At the centre of this site sits a leucine, on a target strand that runs into an acidic loop. The target is a DUF2283 domain-containing protein from Planctomicrobium piriforme, and the binder is an antibody Fv. A structure prediction model supplies every structure and outcome here, so treat them as plausible estimates, not measurements.

Target: MNFDRASGQMVANDIDGNEYILDWVETIRQDDHPGKLLKASSIVIFRDSMGRVIGVELIEPDVFALCESGRTIYFTSGDNPSAWM

Starting antibody: VH: QVQLVQSGGEVKKPGASVKVSCKASGYTLDDDVISWVRQAPGQGLEWMGWILLKLGAEKYAQKVQGRVSMTIDTHTSTANMELRSLRSDDTAVYYCAKGERSERSGSYSSGMAVWGQGTTVTVSS VL: DVVMTQSPLSLPVTLGQPASISCRSSQSLLDFNGKNRLSWFQQRPGQSPRRLIYKASNRDSGVPDRFSGSGSGTDFTLKISRVEAEDVGVYYCMQNLQYPLTFGGGTKVEIK

Predicted structure:
């Protein structure tokens, strides 16, 4: 079963000064099997202001790449998902 | 292919400053994270910080925050690290290291793919 | 700070035999895409470090395929399937999930 553990909003900029405001949700998948330890895994889903899922790859703790465009963005404010994990 | 050549070793007194340079040949340094790592004699590796010029971004380890500056000169393809107010426990070999992006996926491999040869800084009274 | 603990501290090996180096982190290294932010470095005597593995299991270009990385979360392993004389040196793991970036204490591989 899946449930959301954390959420936030990340603000980041690229080299051209474009600001990116990305909403994110940490989704936990928890497997419940009789006689075994519970396993939990997480992934963070990012969405733009239109609600579209945005692929984001971590480069360094404050530096990300947008998967579709390849643009590199730097965290400036809000909730850094790496700090929540 | 890319080679990072660092400046020569230095002997300094406590309270002085040192500037270590790191020159890349055949590559522009503005597009990758340039990291600085030091290794005290007989010890392991310690991350000092990084700079990514293209984004105007830099990060320093707390232990050296306030004493360190990192810059990149794209015209000479040279990264510089300055450490001020030197103490005897700053004696170490200082390395520059550069990350890379994977051509296959476009993803950044990070983690210091290419290393300079090291610069020995000795701080003694 | 994320503490990286390597074992063993010293690993004497026989040429042609396998070697295995352990790295344990004080917290999970899984990033928000489920990738482990763990790298392995080799430092031969008198030389600068050389990256072997990134994101736990991806071998860098030019690194012999006798080197492999595995593990996830907090437990990671670097394996050398058949040790050669040139593999002598100190091996370090490193995490880049959280600041400050931290290295393990190192594992010295030597030929016995």
């Amino acid at each position: 079963m899946n449930f959301d553990r954390a959420s936030g909003q990340m603000v980041a900029n690229d080299i051209d000064g474009n600001e990116y405001i990305l909403d994110w949700v940490e989704t936990i998948r928890q497997d419940d099997h009789p006689g075994k330890l519970l396993k939990a895994s997480s992934i963070v889903i990012f969405r733009d202001s239109m609600g579209r899922v945005i692929g984001v790859e971590l480069i360094e703790p404050d530096v990300f790449a947008l998967c579709e465009s390849g643009r590199t963005i730097y965290f400036t404010s809000g909730d850094n998902p790496s700090a929540w994990m | 292919q890319v080679q990072l050549v660092q400046s020569g070793g230095e002997v300094k007194k406590p309270g002085a400053s040192v500037k270590v340079s790191c020159k890349a040949s055949g590559y522009t340094l503005d597009d990758d994270v340039i990291s600085w790592v030091r290794q005290a004699p007989g010890q392991g590796l310690e991350w000092m910080g990084w700079i990514l010029l293209k984004l105007g971004a830099e990060k320093y380890a707390q232990k050296v925050q306030g004493r360190v500056s990192m810059t990149i000169d794209t015209h000479t393809s040279t990264a510089n690290m300055e450490l001020r107010s030197l103490r005897s426990d700053d004696t170490a070999v200082y390395y520059c290291a550069k990350g890379e992006r994977s051509e296959r996926s476009g993803s950044y491999s990070s983690g210091m793919a290419v290393w300079g040869q090291g610069t020995t800084v000795t701080v003694s009274s | 700070d994320v503490v990286m603990t390597q074992s063993p501290l010293s690993l004497p090996v026989t040429l042609g035999q396998p070697a295995s180096i352990s790295c344990r982190s004080s917290q999970s290294l899984l990033d928000f895409n489920g990738k482990n932010r763990l790298s392995w470095f080799q430092q031969r005597p008198g030389q600068s470090p050389r990256r072997l593995i990134y994101k736990a299991s991806n071998r860098d270009s030019g690194v012999p395929d006798r080197f492999s990385g595995s593990g996830s979360g907090t437990d990671f392993t670097l394996k050398i399937s058949r040790v050669e004389a040139e593999d002598v040196g100190v091996y370090y793991c490193m995490q880049n999930l959280q600041y400050p970036l931290t290295f393990g204490g190192g594992t010295k591989v030597e030929i016995k």

Numbering is sequential along each chain, with no antibody scheme applied. The leucine is target Leu58, met by light Phe32 and Arg37, while the heavy chain reaches toward target Thr72 and Tyr74. Each mutant is built from and compared with the template, the best design so far.

## Mutant 1

Heavy Tyr108Phe with light Leu97Gln ranks far worse. In the template, heavy Tyr108 (CDR-H3) only grazes target Glu57, and light Leu97 (CDR-L3) brushes target Leu58 and Pro61. The mutant has no reliable pose, and such faint contacts do not explain why.

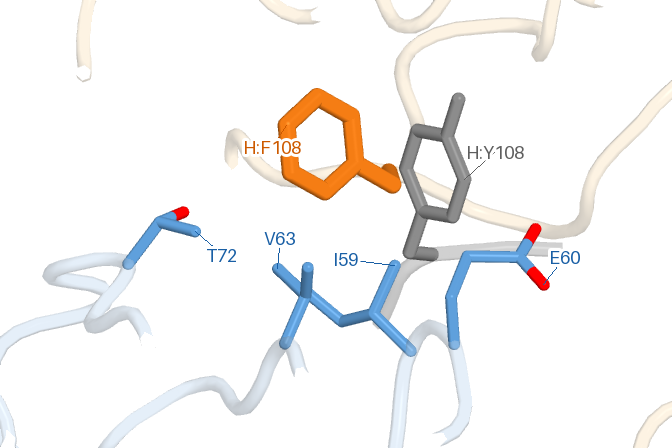
Heavy Tyr108Phe on the template pose, with the old side chain gray, the new one orange, and target Ile59, Glu60, Val63 and Thr72 blue. Throughout, dashed lines are the polar contacts of just the one model drawn; the text counts only contacts that most of the models share.

## Mutant 2

Light Tyr99Phe is predicted to weaken binding greatly. This CDR-L3 tyrosine rests against target Pro61 and Asp62. Phenylalanine keeps the ring and lacks only the hydroxyl, yet the model cannot place the antibody with confidence. Packing alone does not account for this.

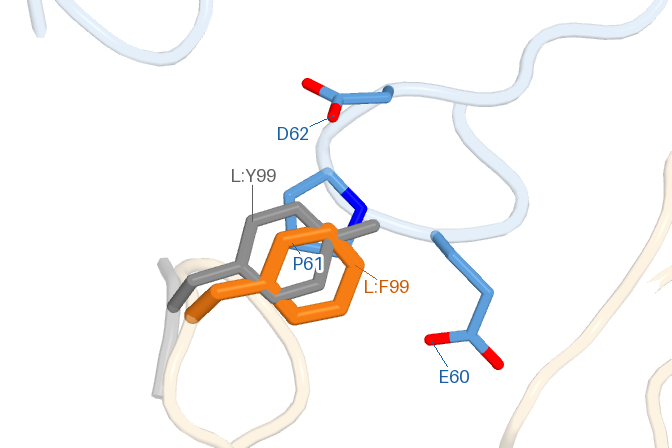
Light Tyr99Phe on the template pose, beside target Glu60, Pro61 and Asp62.

## Mutant 3

With heavy Ile34Val and light Arg37Gln, computed binding goes down sharply. Heavy Ile34 has no lasting target contact, but light Arg37 (CDR-L1) hydrogen-bonds to the backbone of target Leu58 and Ile59. The pose becomes uncertain, perhaps because glutamine is shorter and uncharged, though the edits are not separated.

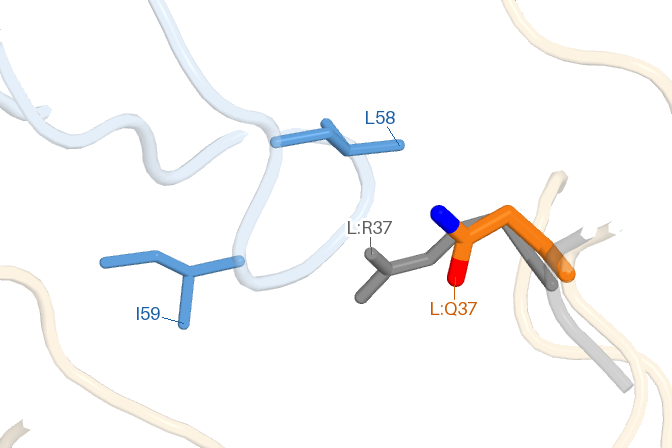
Light Arg37Gln on the template pose, near target Leu58 and Ile59.

## Mutant 4

Predicted affinity falls steeply for light Asp31Tyr plus light Leu97Ser. Both original residues skim target Leu58, with Asp31 also near target Met85 and Leu97 near target Pro61. No dependable pose remains. Added bulk or lost hydrophobic support could disturb these loops, but the contacts cannot tell us.

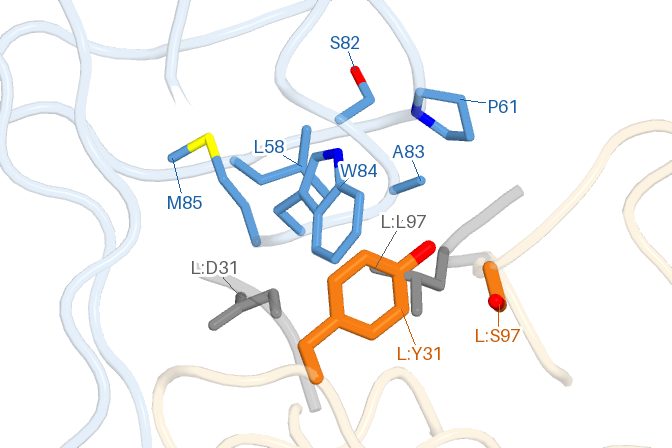
Light Asp31Tyr and Leu97Ser with target Leu58, Pro61 and Ser82 through Met85.

## Mutant 5

Heavy Glu58Asp and light Tyr99Phe together rank far worse. Heavy Glu58 (CDR-H2) hardly reaches target Tyr74, and the mutant lacks a settled pose. The light edit had this effect alone, so we learn little about shortening the glutamate.

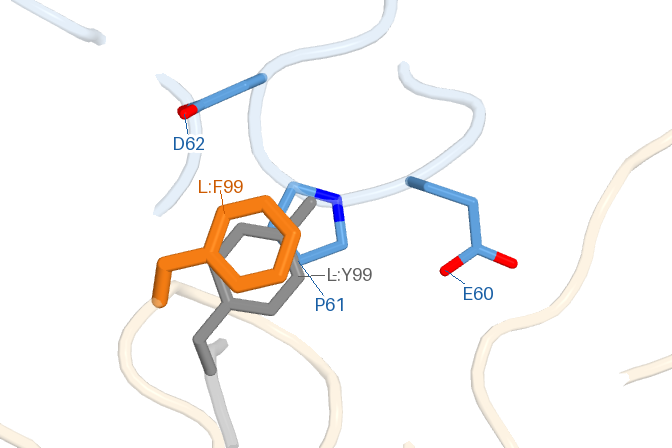
Light Tyr99Phe beside target Glu60, Pro61 and Asp62.

## Mutant 6

Pairing heavy Ser110Leu with light Asn33Gln sends computed binding far down. Heavy Ser110 lies at the fringe of target Ile59 and Glu60, while light Asn33 hydrogen-bonds to the backbone of target Val56. Both replacements are larger, so crowding or a misplaced amide might explain the uncertain pose.

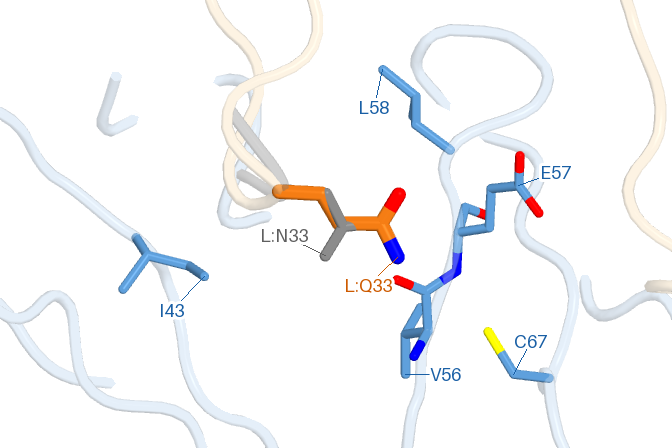
Light Asn33Gln on the template pose, near target Ile43, Val56, Glu57 and Leu58.

## Mutant 7

For light Arg37Tyr, predicted affinity falls sharply. Arginine lies along target Leu58 and donates hydrogen bonds to the strand's backbone, whereas tyrosine yields no credible pose. Like glutamine, it probably cannot match that combination of reach and multiple donors.

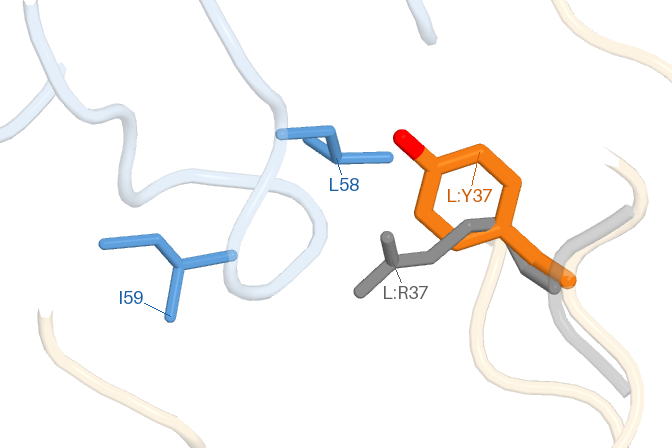
Light Arg37Tyr on the template pose, next to target Leu58 and Ile59.

## Mutant 8

Heavy Leu55Ser with heavy Ser107Lys is predicted to weaken binding severely. Leu55 (CDR-H2) nestles against target Asp14, Ile15, Thr72 and Tyr74, while Ser107 just brushes target Glu57. The mutant cannot be placed reliably. Serine gives up much greasy surface, but the lysine may also contribute.

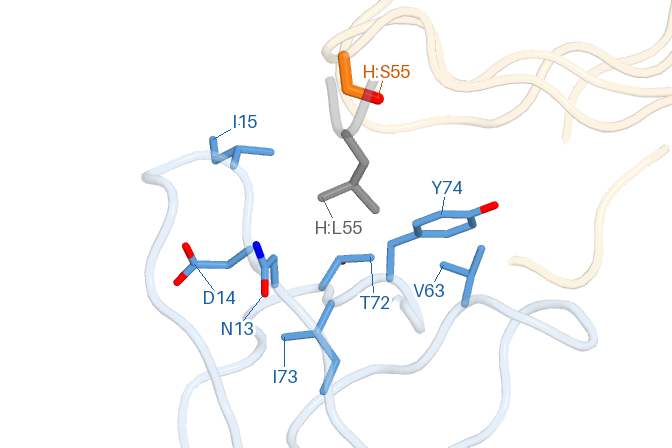
Heavy Leu55Ser on the template pose, among target Asp14, Ile15, Thr72 and Tyr74.

## Mutant 9

The combination of heavy Leu55Ile and light Tyr99Phe ranks far worse. Isoleucine keeps a hydrophobic group of the same size facing target Ile15 and Tyr74, but there is no trustworthy pose to inspect. Since light Tyr99Phe alone does as much, the isoleucine cannot be judged here.

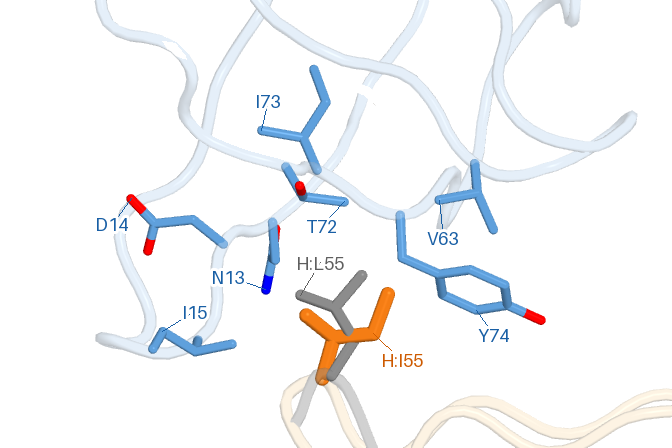
Heavy Leu55Ile on the template pose, near target Ile15, Val63, Thr72 and Tyr74.

## Mutant 10

With heavy Val33Pro and heavy Ala57Lys, computed binding goes up. In CDR-H1, valine leans on target Glu60, which proline scarcely touches. In CDR-H2, lysine lies against target Tyr74, as alanine did. These contacts do not explain the gain, though proline might stiffen its loop and lysine might suit an acidic target. Both edits enter the template.

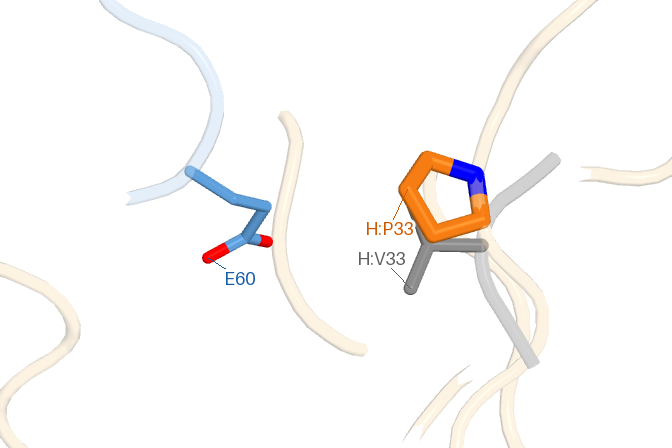
Heavy Val33Pro beside target Glu60.

## Mutant 11

Heavy Lys54Arg leaves predicted affinity about level. Both long, positive side chains rest on target Ile15, while neighbouring heavy Leu55 loses touch with target Tyr74. Arginine seems to add nothing, and the template keeps lysine.

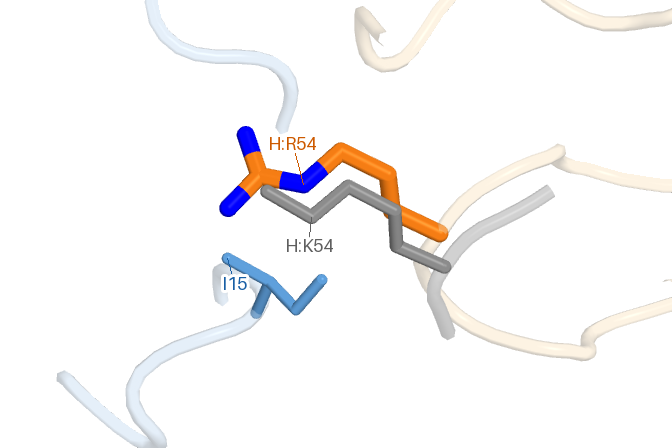
Heavy Lys54Arg against target Ile15.

## Mutant 12

Light Phe32Asn makes computed binding go down steeply. This CDR-L1 phenylalanine sits among target Val44, Phe46, Val56, Glu57, Leu58, Phe64, Pro81 and Met85, and its backbone hydrogen-bonds to that of target Val44. Asparagine gives no convincing pose, presumably because a small polar group cannot fill this largely hydrophobic pocket.

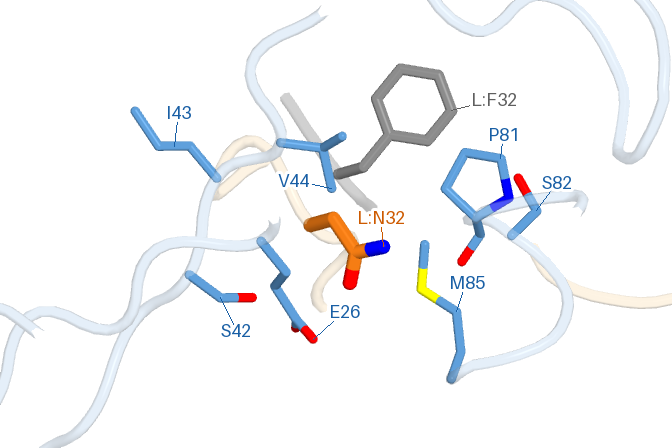
Light Phe32Asn on the template pose, near target Ile43, Val44, Pro81 and Met85.

## Mutant 13

Heavy Asp32Ala with light Tyr99Leu ranks about the same. Heavy position 32 has no stable target contact either way. In this template light Tyr99 also hydrogen-bonds to target Asp62, but leucine keeps only the packing on target Pro61.

Elsewhere, heavy Trp50 trades target Val63 for Glu60 and Pro61, heavy Leu52 replaces heavy Lys57 against target Tyr74, and light Asn96 loses a bond to the backbone of target Ile59. Gains may offset losses, so the hydroxyl appears dispensable in this setting. Neither edit is kept.

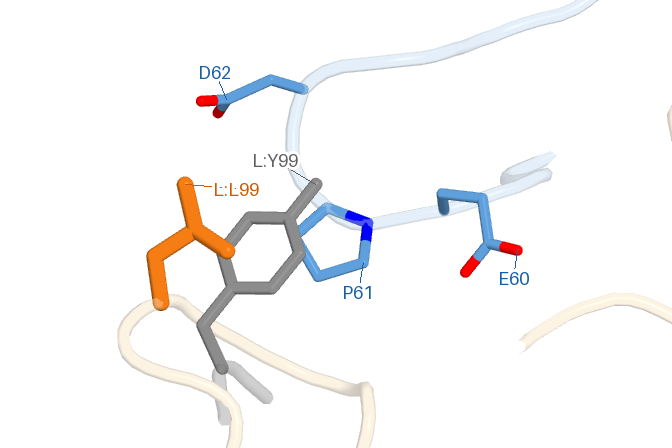
Light Tyr99Leu beside target Glu60, Pro61 and Asp62.

## Mutant 14

Predicted affinity rises with heavy Leu55Ile. Leucine contacts target Ile15 and Tyr74, whereas isoleucine settles against target Val63, Thr72 and Tyr74. Heavy Pro33 gains packing on target Ile59 and Glu60, and heavy Trp50 on target Glu60.

Heavy Arg101 gives up hydrogen bonds to target Gly70 and Thr72, and light Phe32 leaves target Met85. Branching nearer the backbone seems to seat the heavy chain well enough to outweigh these losses. Isoleucine joins the template.

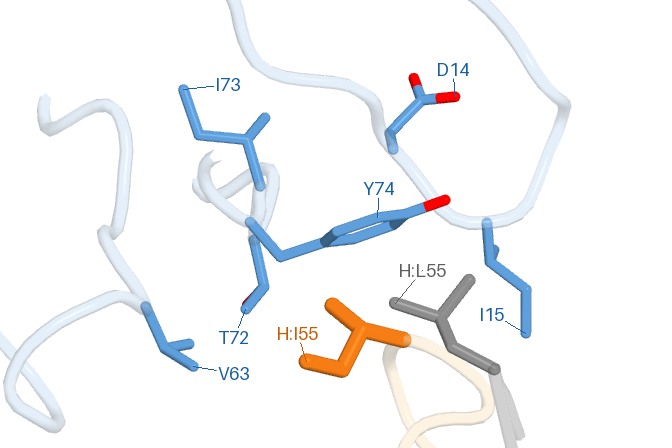
Heavy Leu55Ile among target Ile15, Val63, Thr72 and Tyr74.

## Mutant 15

On this template, light Tyr99Phe ranks far worse. The ring still covers target Pro61 and Asp62, but the hydrogen bond to Asp62 is gone and the pose shifts. Heavy Pro33, Trp50 and Lys54 lose their packing on target Ile59, Glu60 and Thr72, respectively. Given the leucine result, the missing bond is probably only part of the story: a rigid ring may need a polar tip here where a smaller side chain can adjust.

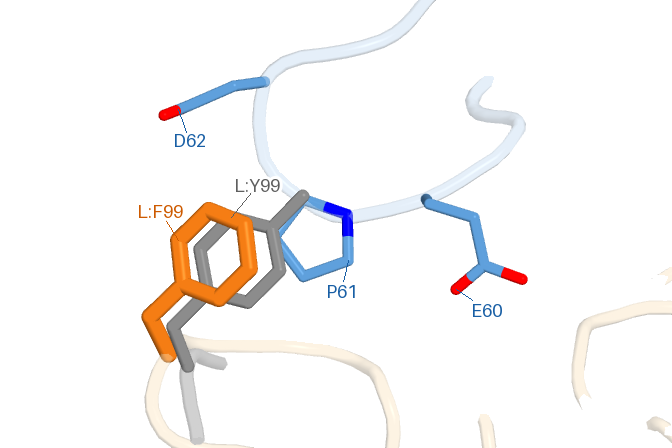
Light Tyr99Phe next to target Glu60, Pro61 and Asp62.

## Mutant 16

Computed binding holds roughly steady with light Gly34Ala. Glycine and alanine both merely skim target Ser42, suggesting room for a methyl group but little to gain. Glycine stays.

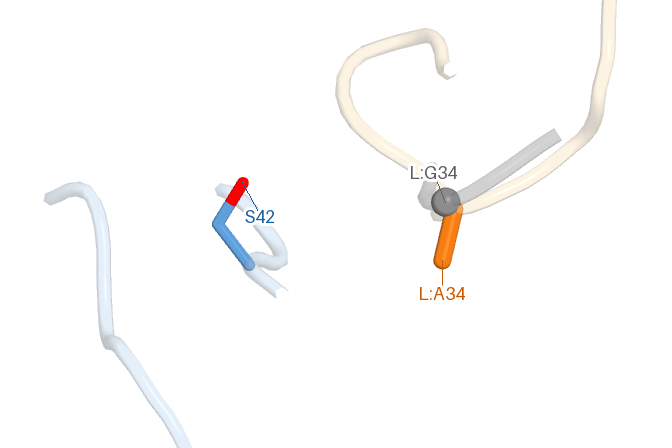
Light Gly34Ala near target Ser42.

## Mutant 17

Heavy Ile55Phe is predicted to weaken binding greatly. Isoleucine fits against target Val63, Thr72 and Tyr74, while phenylalanine leaves the pose unresolved. The ring is probably too large or too flat for a patch that accepts leucine and isoleucine.

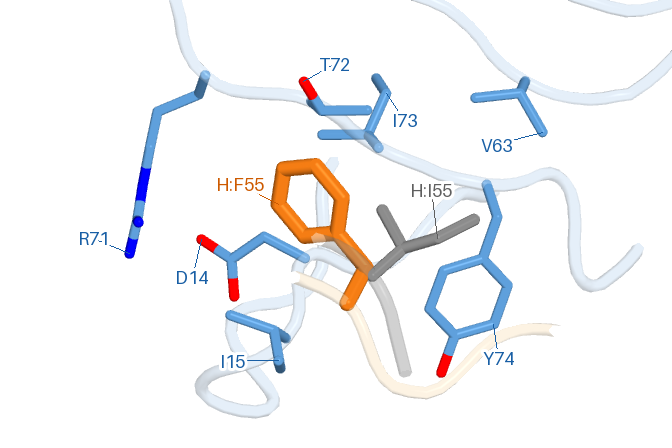
Heavy Ile55Phe on the template pose, near target Val63, Thr72 and Tyr74.

## What the target wants

The best design is mutant 14, carrying heavy Val33Pro, Leu55Ile and Ala57Lys. It ranks far better than the start, with a confidently predicted interface.

Final antibody: VH: QVQLVQSGGEVKKPGASVKVSCKASGYTLDDDPISWVRQAPGQGLEWMGWILLKIGKEKYAQKVQGRVSMTIDTHTSTANMELRSLRSDDTAVYYCAKGERSERSGSYSSGMAVWGQGTTVTVSS VL: DVVMTQSPLSLPVTLGQPASISCRSSQSLLDFNGKNRLSWFQQRPGQSPRRLIYKASNRDSGVPDRFSGSGSGTDFTLKISRVEAEDVGVYYCMQNLQYPLTFGGGTKVEIK

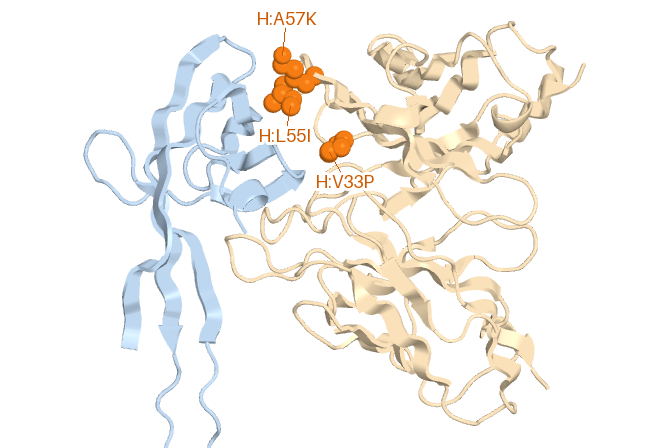
The final complex, with the target pale blue, the binder pale orange and the changed side chains as orange spheres.

On the light chain, the predictions favor phenylalanine at 32 for the hydrophobic pocket around target Val44, Phe46 and Leu58. Beside it, Arg37 and Asn33 supply hydrogen bonds to the exposed target backbone. Light Tyr99 suits target Pro61 and Asp62, although leucine is tolerated alongside heavy Asp32Ala.

On the heavy chain, they favor a medium, branched aliphatic at 55, preferably isoleucine, against target Val63, Thr72 and Tyr74. Pro33 and Lys57 are favored as a pair. In the final model, heavy Lys59 and Arg101 form salt bridges with target Asp62 and Glu57, and heavy Tyr108 hydrogen-bonds to target Glu60, though no mutant isolates these roles.

The predictions argue against a small polar residue at light 32, tyrosine at light 37, and phenylalanine at either light 99 or heavy 55. Even removing a single hydroxyl can unsettle this modelled interface.